Antibody Fv variants against a Mesorhizobium DUF6894 protein

The target is a DUF6894 domain-containing protein from an unclassified Mesorhizobium: MALYYFDVDDNGTFYPDDEGTECDTFDQVKEEATRALVEIIKDSLPYGDRHKLVIKVREDGGAIVLRASII

The starting Fv, numbered sequentially along its heavy (H:) and light (L:) chains, is: VH: QVQLVQSGAEVKKPGASVKVSCKASGYTFTSGTIGWFRQAPGQGLEWIGDINPRSGKQNYNEIFKGKATMTADTSTNTAYMELSSLRSEDTAVYYCSRATSTARFEYWGQGTLVTVSS VL: DIQMTQRPDSLSASVGDRVTMSCKSSQSSNEFIVLEFDLTWYQQKPGQPPKLLIYWFDELASGVPDRFSGSGSGTDFTFTISSLQPEDIATYYCQNDEYPYRTFGQGTKVEIK

The predicted pose of the binder on its target:
Amino acid sequence: MALYYFDVDDNGTFYPDDEGTECDTFDQVKEEATRALVEIIKDSLPYGDRHKLVIKVREDGGAIVLRASII
Amino acid sequence: QVQLVQSGAEVKKPGASVKVSCKASGYTFTSGTIGWFRQAPGQGLEWIGDINPRSGKQNYNEIFKGKATMTADTSTNTAYMELSSLRSEDTAVYYCSRATSTARFEYWGQGTLVTVSS
Amino acid sequence: DIQMTQRPDSLSASVGDRVTMSCKSSQSSNEFIVLEFDLTWYQQKPGQPPKLLIYWFDELASGVPDRFSGSGSGTDFTFTISSLQPEDIATYYCQNDEYPYRTFGQGTKVEIK
């Protein structure tokens, strides 16, 4: 079990995750990043222009370990 | 200024153990993961494992499981990597490195040469 | 189990030449949502620790001259020195960082003619 932070970069506007989420496996980290992307996109409909949305996942040590984005 | 200072060179016989230290300064020791790497003479870099000093979480390259043991002492800001049952093919320079929030493994120790010979 | 294949193993060029090397991972994805791991380039001179030059494919590390650049995404990555200098003699390594595991390419040795 480790703590991961899911920062959002939405068209250049940065939204840091100050709380974090505990995950048992890195597969859970991938799932959480994917879920966050889908939920943000769902709440942004209708999606008019191309939206540059990236979830940047940090480990509990500050390093970015994963980027999740939508094509 | 971030610094990682490693212990000095070691010469060991086959079957012995060695413990390499990596003293960190210039940053909050618990804010970054410490990685351990090796490089045999004339060869490329190889990842051994890493340790998170805050949580104690460790990840090992499968080929080093049971061979390498990593620890971190937050009271002295020092990471350690111990190799057991040394063989001649363990002769290498061993590096510690610290990951940052913007880049993985941006800061490196100077390296510790471990020579295993009879 | 990602493998990183670096090409060429070595190269020789003149001062001022444009130098290019590649790194290819065995990983692939064709999903709607793209998951990417850090891909870094290191320079290593004899007797020295590796020096980080490029992270996240194309981000230049602090203090690194802008003649160094990276490009690519997914599985195919390129590192370029736009105008080779004498001090750029070194071995260059790519590293894929599929957390928590880290895999290096075998290195590309750069020499001056």

All structures and binding effects here are computed rather than measured.

The thing to know about L:Ile33 to Tyr is that it leaves predicted binding about where it was. The isoleucine grazes target Thr34, Leu37, Val38 and Ser69, while the tyrosine settles against Thr34. Contacts with target Ala2 and Tyr4 disappear elsewhere, perhaps offsetting that gain. The starting design remains the template, the best design so far, on which the next variant is built.

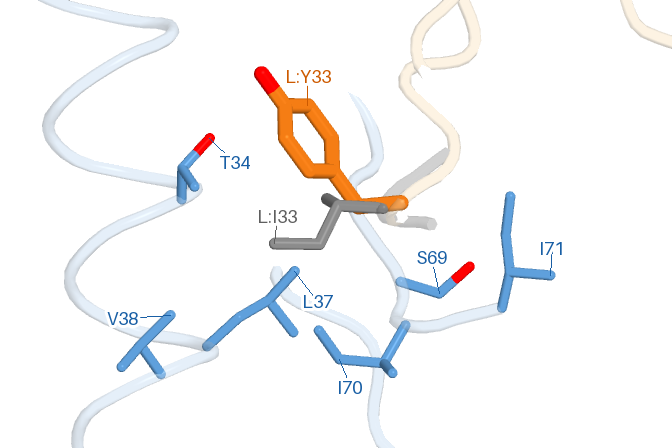
L:Ile33 to Tyr, with the old side chain gray, the new one orange, and target residues, including Thr34, Leu37 and Val38, blue. These views use one predicted model apiece and draw its polar contacts as dashes; the text goes by what most predictions agree on, which may be fewer bonds.

Swap in Pro for L:Asp38 and the Fv ends up a stronger predicted binder. The aspartate has no steady target contact, whereas proline brushes target Ile64 and Val65, and L:Trp56 gains packing on Val65. Proline may suit this nonpolar patch or stiffen CDR-L1, outweighing lost contacts with target Ala2, Tyr4 and Glu59. This variant becomes the template.

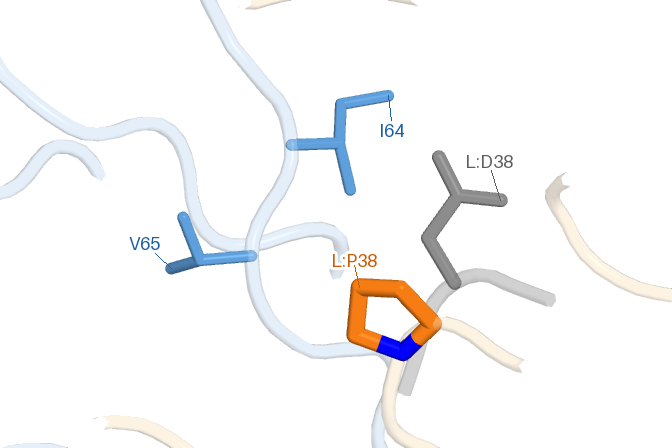
L:Asp38 to Pro beside target Ile64 and Val65.

L:Phe32 to Leu with L:Val34 to Leu: predicted binding deteriorates versus the template. L:Leu32 gives up the packing on target Ile70 and the backbone hydrogen bond to Ile71. L:Leu34 keeps the backbone bond to target Ser69 but lies against Leu37 and Ile70 instead of Ile71. The Fv shifts, gaining heavy-chain hydrogen bonds while L:Phe37 loses its packing. Neither replacement can be blamed alone, and both are dropped.

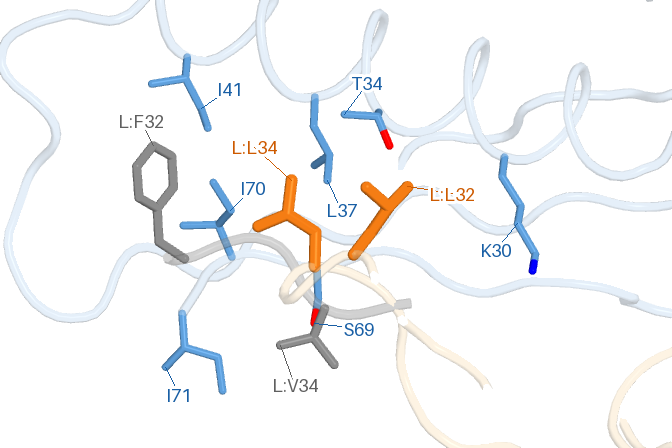
L:Phe32 to Leu and L:Val34 to Leu near target Leu37, Ser69, Ile70 and Ile71.

The main point about L:Asn30 to Gly with L:Leu35 to Val is that the pair weakens the modelled interaction. Neither residue at L:30 holds a target contact. L:Leu35 spans target Lys30, Leu66 and Ala68, but the shorter valine retains only Leu66, making lost packing the likelier, though unproven, cause. The template stays.

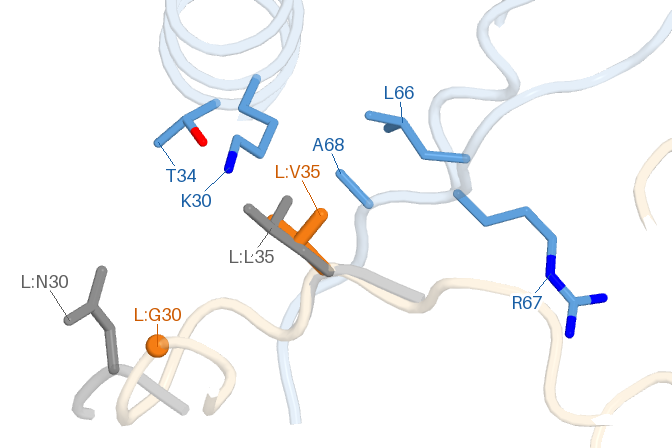
L:Asn30 to Gly and L:Leu35 to Val, with target Lys30, Leu66 and Ala68.

Put Tyr in place of L:Phe32 and the Fv is expected to bind much like the template. The backbone bond to target Ile71 survives, but packing on Ile70 goes. Elsewhere, L:Tyr99 regains its hydrogen bond to target Glu59 and takes over from L:Trp56 on target Val65. These changes may balance out, and the replacement is not kept.

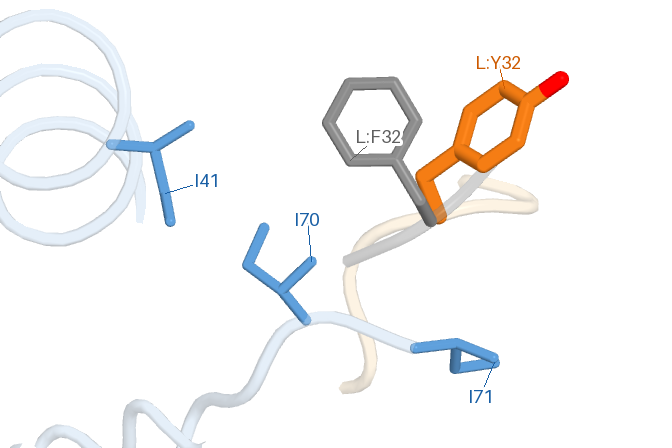
L:Phe32 to Tyr near target Ile41, Ile70 and Ile71.

L:Val34 to Lys with L:Asp97 to Phe: computed binding improves over the template. Lysine, like valine, bonds to target Ser69 through its backbone and rests on Ile71. L:Phe97 lightly touches target Val65, where the aspartate had no lasting contact. So small a change in contacts does not explain the gain, and neither replacement is tested alone. Both enter the template.

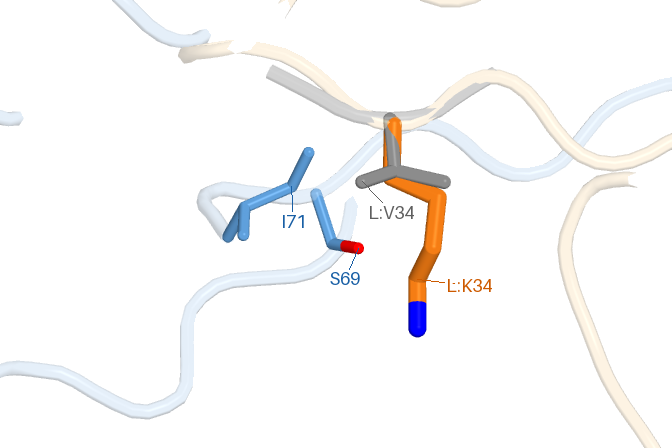
L:Val34 to Lys beside target Ser69 and Ile71.

What matters about H:Ser101 to Lys is that it leaves the predicted interaction essentially alone. The longer CDR-H3 side chain turns a glancing contact with target Ala63 into packing, while L:Glu98 loses packing on target Phe26. The template keeps serine.

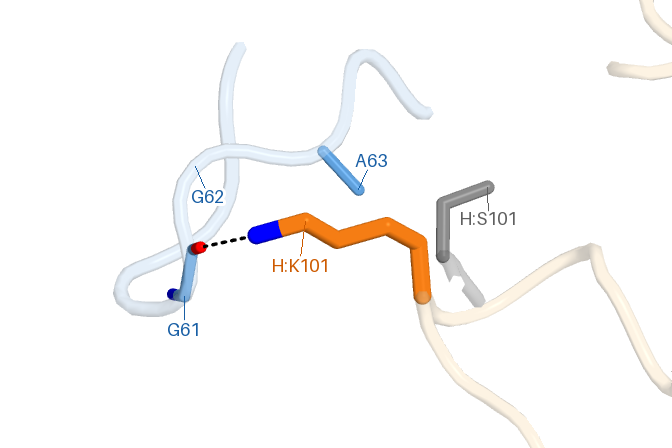
H:Ser101 to Lys near target Gly61, Gly62 and Ala63.

Swap in Ile for L:Phe37 and Met for L:Phe97, and the result is a weaker predicted binder. The ring of L:Phe37 lies against target Phe26, Lys30 and Leu66, which isoleucine only skims. L:Met97 loses the faint contact with target Val65, and L:Tyr99 comes off target Phe26. Losing the broad ring at L:37 plausibly matters, though the two effects are not separated. Neither replacement is kept.

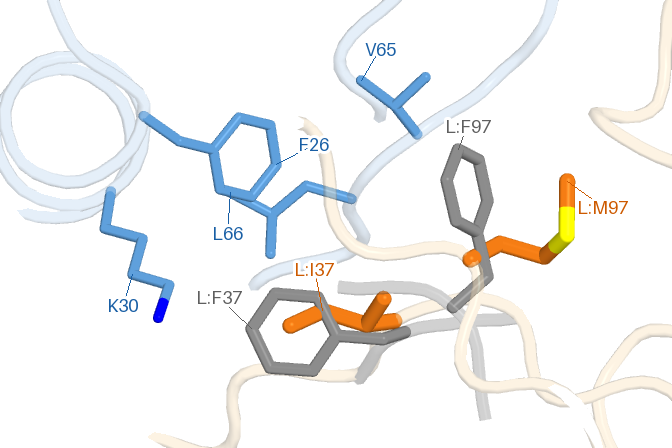
L:Phe37 to Ile and L:Phe97 to Met, with target Phe26, Lys30, Val65 and Leu66.

L:Glu31 to Ile: modelled binding holds steady versus the template. Both side chains merely graze target Ile71, so the added hydrophobic surface apparently finds little to cover. Glutamate stays.

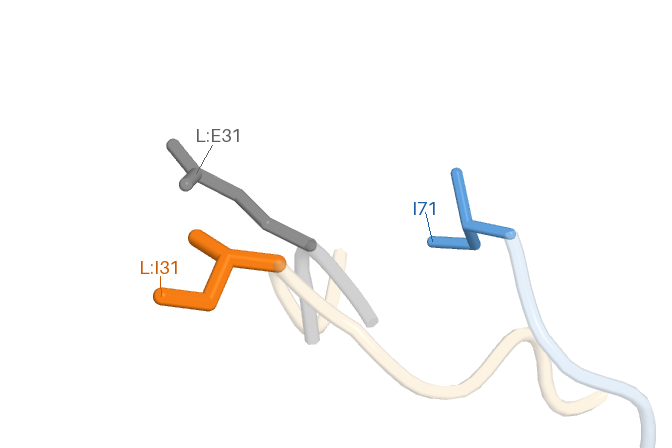
L:Glu31 to Ile beside target Ile71.

The thing to know about L:Pro38 to Tyr is that it greatly weakens the predicted interaction. In the template, proline sits against target Val65, but with tyrosine the Fv cannot be placed reliably on the target. The large ring may not fit, or the loop may lose a useful constraint. Proline is retained.

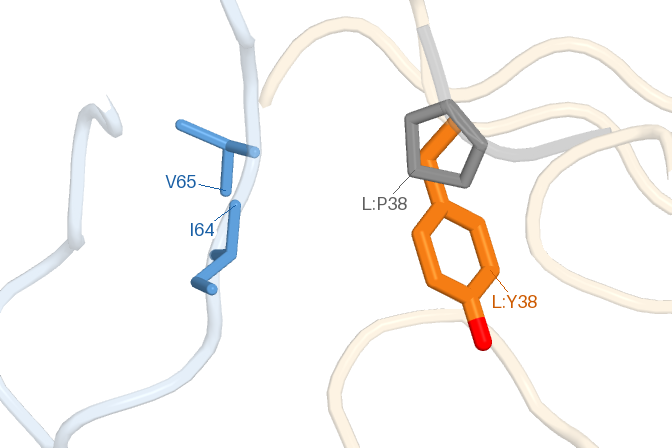
L:Pro38 to Tyr, with target Ile64 and Val65.

Exchange L:Tyr99 for Phe and the Fv is predicted to bind just about like the template. The ring stays on target Phe26 and adds Val65, with no clear benefit. The hydroxyl appears dispensable in this setting, and the template is unchanged.

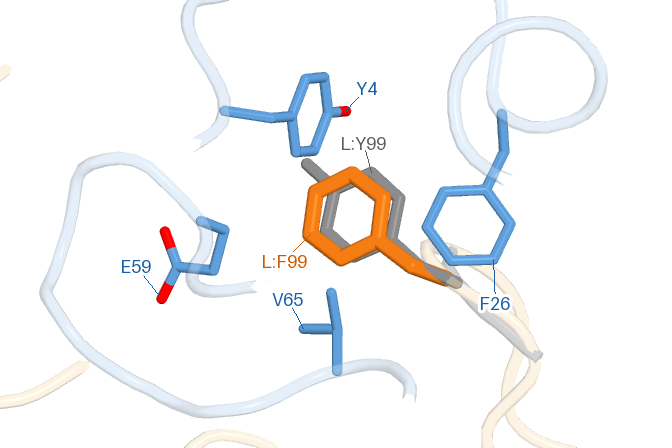
L:Tyr99 to Phe among target Tyr4, Phe26, Glu59 and Val65.

L:Leu35 to Ile: computed binding falls below that of the template. Packing on target Lys30, Leu66 and Ala68 fades to light contact, and L:Pro38 loses its hold on target Val65. Isoleucine, like the earlier valine, branches next to the backbone, a shape that seems to fit poorly here. Leucine stays.

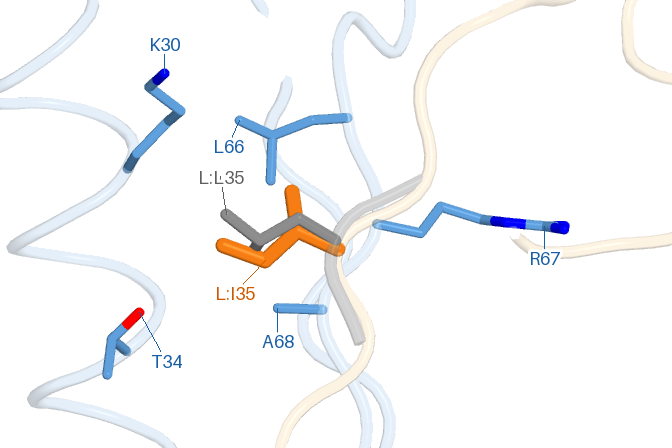
L:Leu35 to Ile near target Lys30, Leu66 and Ala68.

The main point about L:Ile33 to Asp with L:Phe37 to Tyr is that together they sharply weaken predicted binding. In the template, L:Ile33 covers target Leu37 and Ile70, and L:Phe37 covers target Phe26, Lys30 and Leu66. The variant yields no trustworthy arrangement of the complex. Burying a charge or a hydroxyl on these largely nonpolar surfaces could be costly, but either replacement or both may be responsible. Both are discarded.

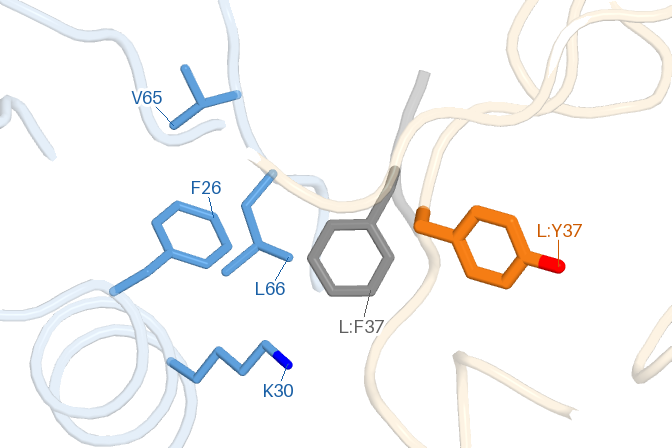
L:Phe37 to Tyr, with target Phe26, Lys30, Val65 and Leu66.

Swap in Val for L:Glu31 and expected binding ends up level with the template. Valine makes the same marginal contact with target Ile71 as glutamate and isoleucine, suggesting a tolerant position at the rim. It is not carried forward.

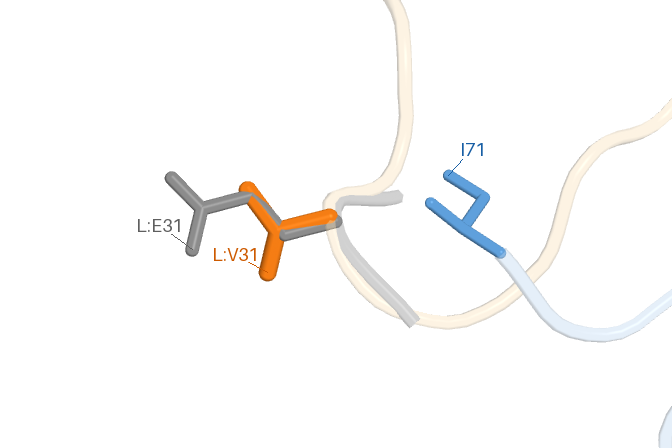
L:Glu31 to Val beside target Ile71.

L:Tyr99 to Met: predicted binding improves over the template. Tyrosine rests only on target Phe26, while methionine reaches Tyr4, Phe26 and Val65. Since phenylalanine adds Val65 without benefit, the gain may come from reaching Tyr4 as well, or from the closer fit of a flexible side chain. This variant becomes the template.

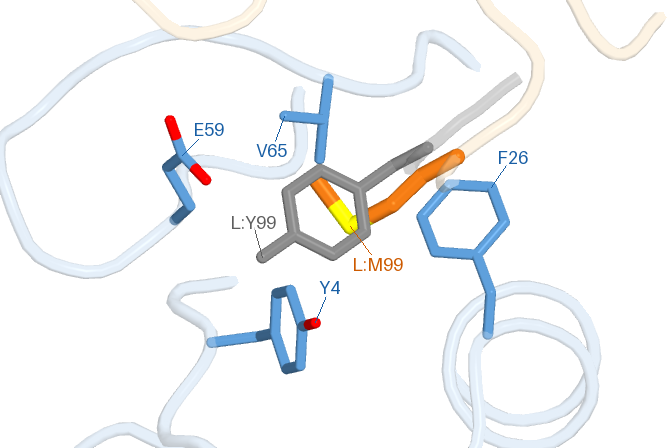
L:Tyr99 to Met among target Tyr4, Phe26, Glu59 and Val65.

What matters about L:Leu35 to Phe with L:Met99 to Tyr is that the pair weakens the computed interaction. Phenylalanine preserves leucine's contacts with target Lys30, Leu66 and Ala68. The restored tyrosine keeps target Phe26 but loses Tyr4 and Val65, which suggests that the previous gain is being undone. The template stands.

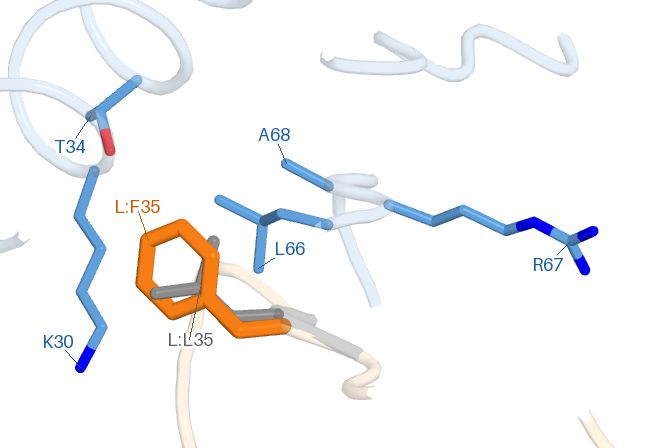
L:Leu35 to Phe near target Lys30, Leu66 and Ala68.

Change L:Leu35 to Phe alone and the Fv is predicted to bind much like the template. The ring again covers target Lys30, Leu66 and Ala68, so the site appears to accept a larger side chain. This points to L:Met99 to Tyr as the source of the preceding loss. Leucine is kept.

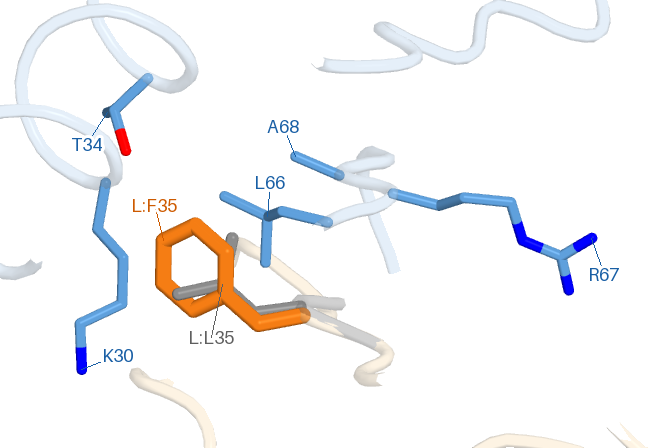
L:Leu35 to Phe, with target Lys30, Thr34, Leu66, Arg67 and Ala68.

The best design overall carries L:Val34 to Lys, L:Asp38 to Pro, L:Asp97 to Phe and L:Tyr99 to Met. It is predicted to bind far better than the starting Fv, and its interface is modelled with confidence.

Its sequence is: VH: QVQLVQSGAEVKKPGASVKVSCKASGYTFTSGTIGWFRQAPGQGLEWIGDINPRSGKQNYNEIFKGKATMTADTSTNTAYMELSSLRSEDTAVYYCSRATSTARFEYWGQGTLVTVSS VL: DIQMTQRPDSLSASVGDRVTMSCKSSQSSNEFIKLEFPLTWYQQKPGQPPKLLIYWFDELASGVPDRFSGSGSGTDFTFTISSLQPEDIATYYCQNFEMPYRTFGQGTKVEIK

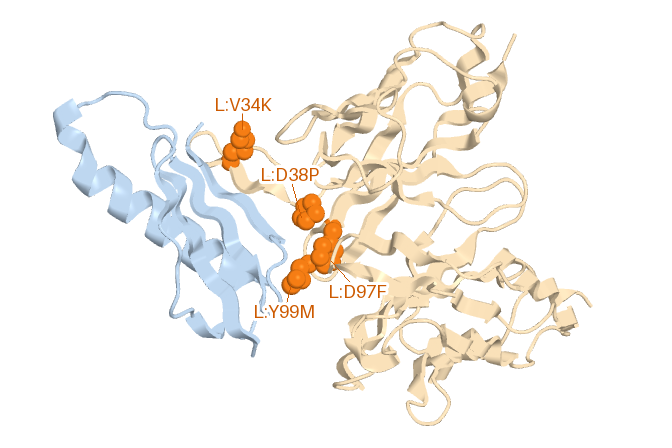
The whole final complex, with the target pale blue, the binder pale orange, and side chains that differ from the start as orange spheres.

Against this target, the predictions favor a CDR-L1 that runs alongside a target strand, with backbone hydrogen bonds from L:Phe32, L:Lys34 and L:Glu36 to target Ile71, Ser69 and Arg67, respectively. Nonpolar side chains fill in around these bonds: isoleucine at L:33 against the target helix at Thr34 and Leu37, leucine or phenylalanine at L:35 against target Lys30, Leu66 and Ala68, and phenylalanine at L:37 against target Phe26, Lys30 and Leu66. Around target Val65, they favor proline at L:38 and methionine over an aromatic ring at L:99. L:Lys34 and L:Phe97 are supported only as a pair.

In the final model, L:Trp56 lies along target Ile64 to Arg67, L:Glu36 and L:Glu98 form salt bridges with target Arg67 and Lys30, and H:Thr102 hydrogen-bonds to target Glu59, although no replacement tests these positions. The replacements tried at L:31 and H:101 make little predicted difference. The predictions disfavor branching next to the backbone at L:35 and tyrosine at L:38. On the evidence of paired replacements only, they also disfavor leucines at L:32 and L:34 together, a smaller side chain at L:37, and added polarity at L:33 and L:37.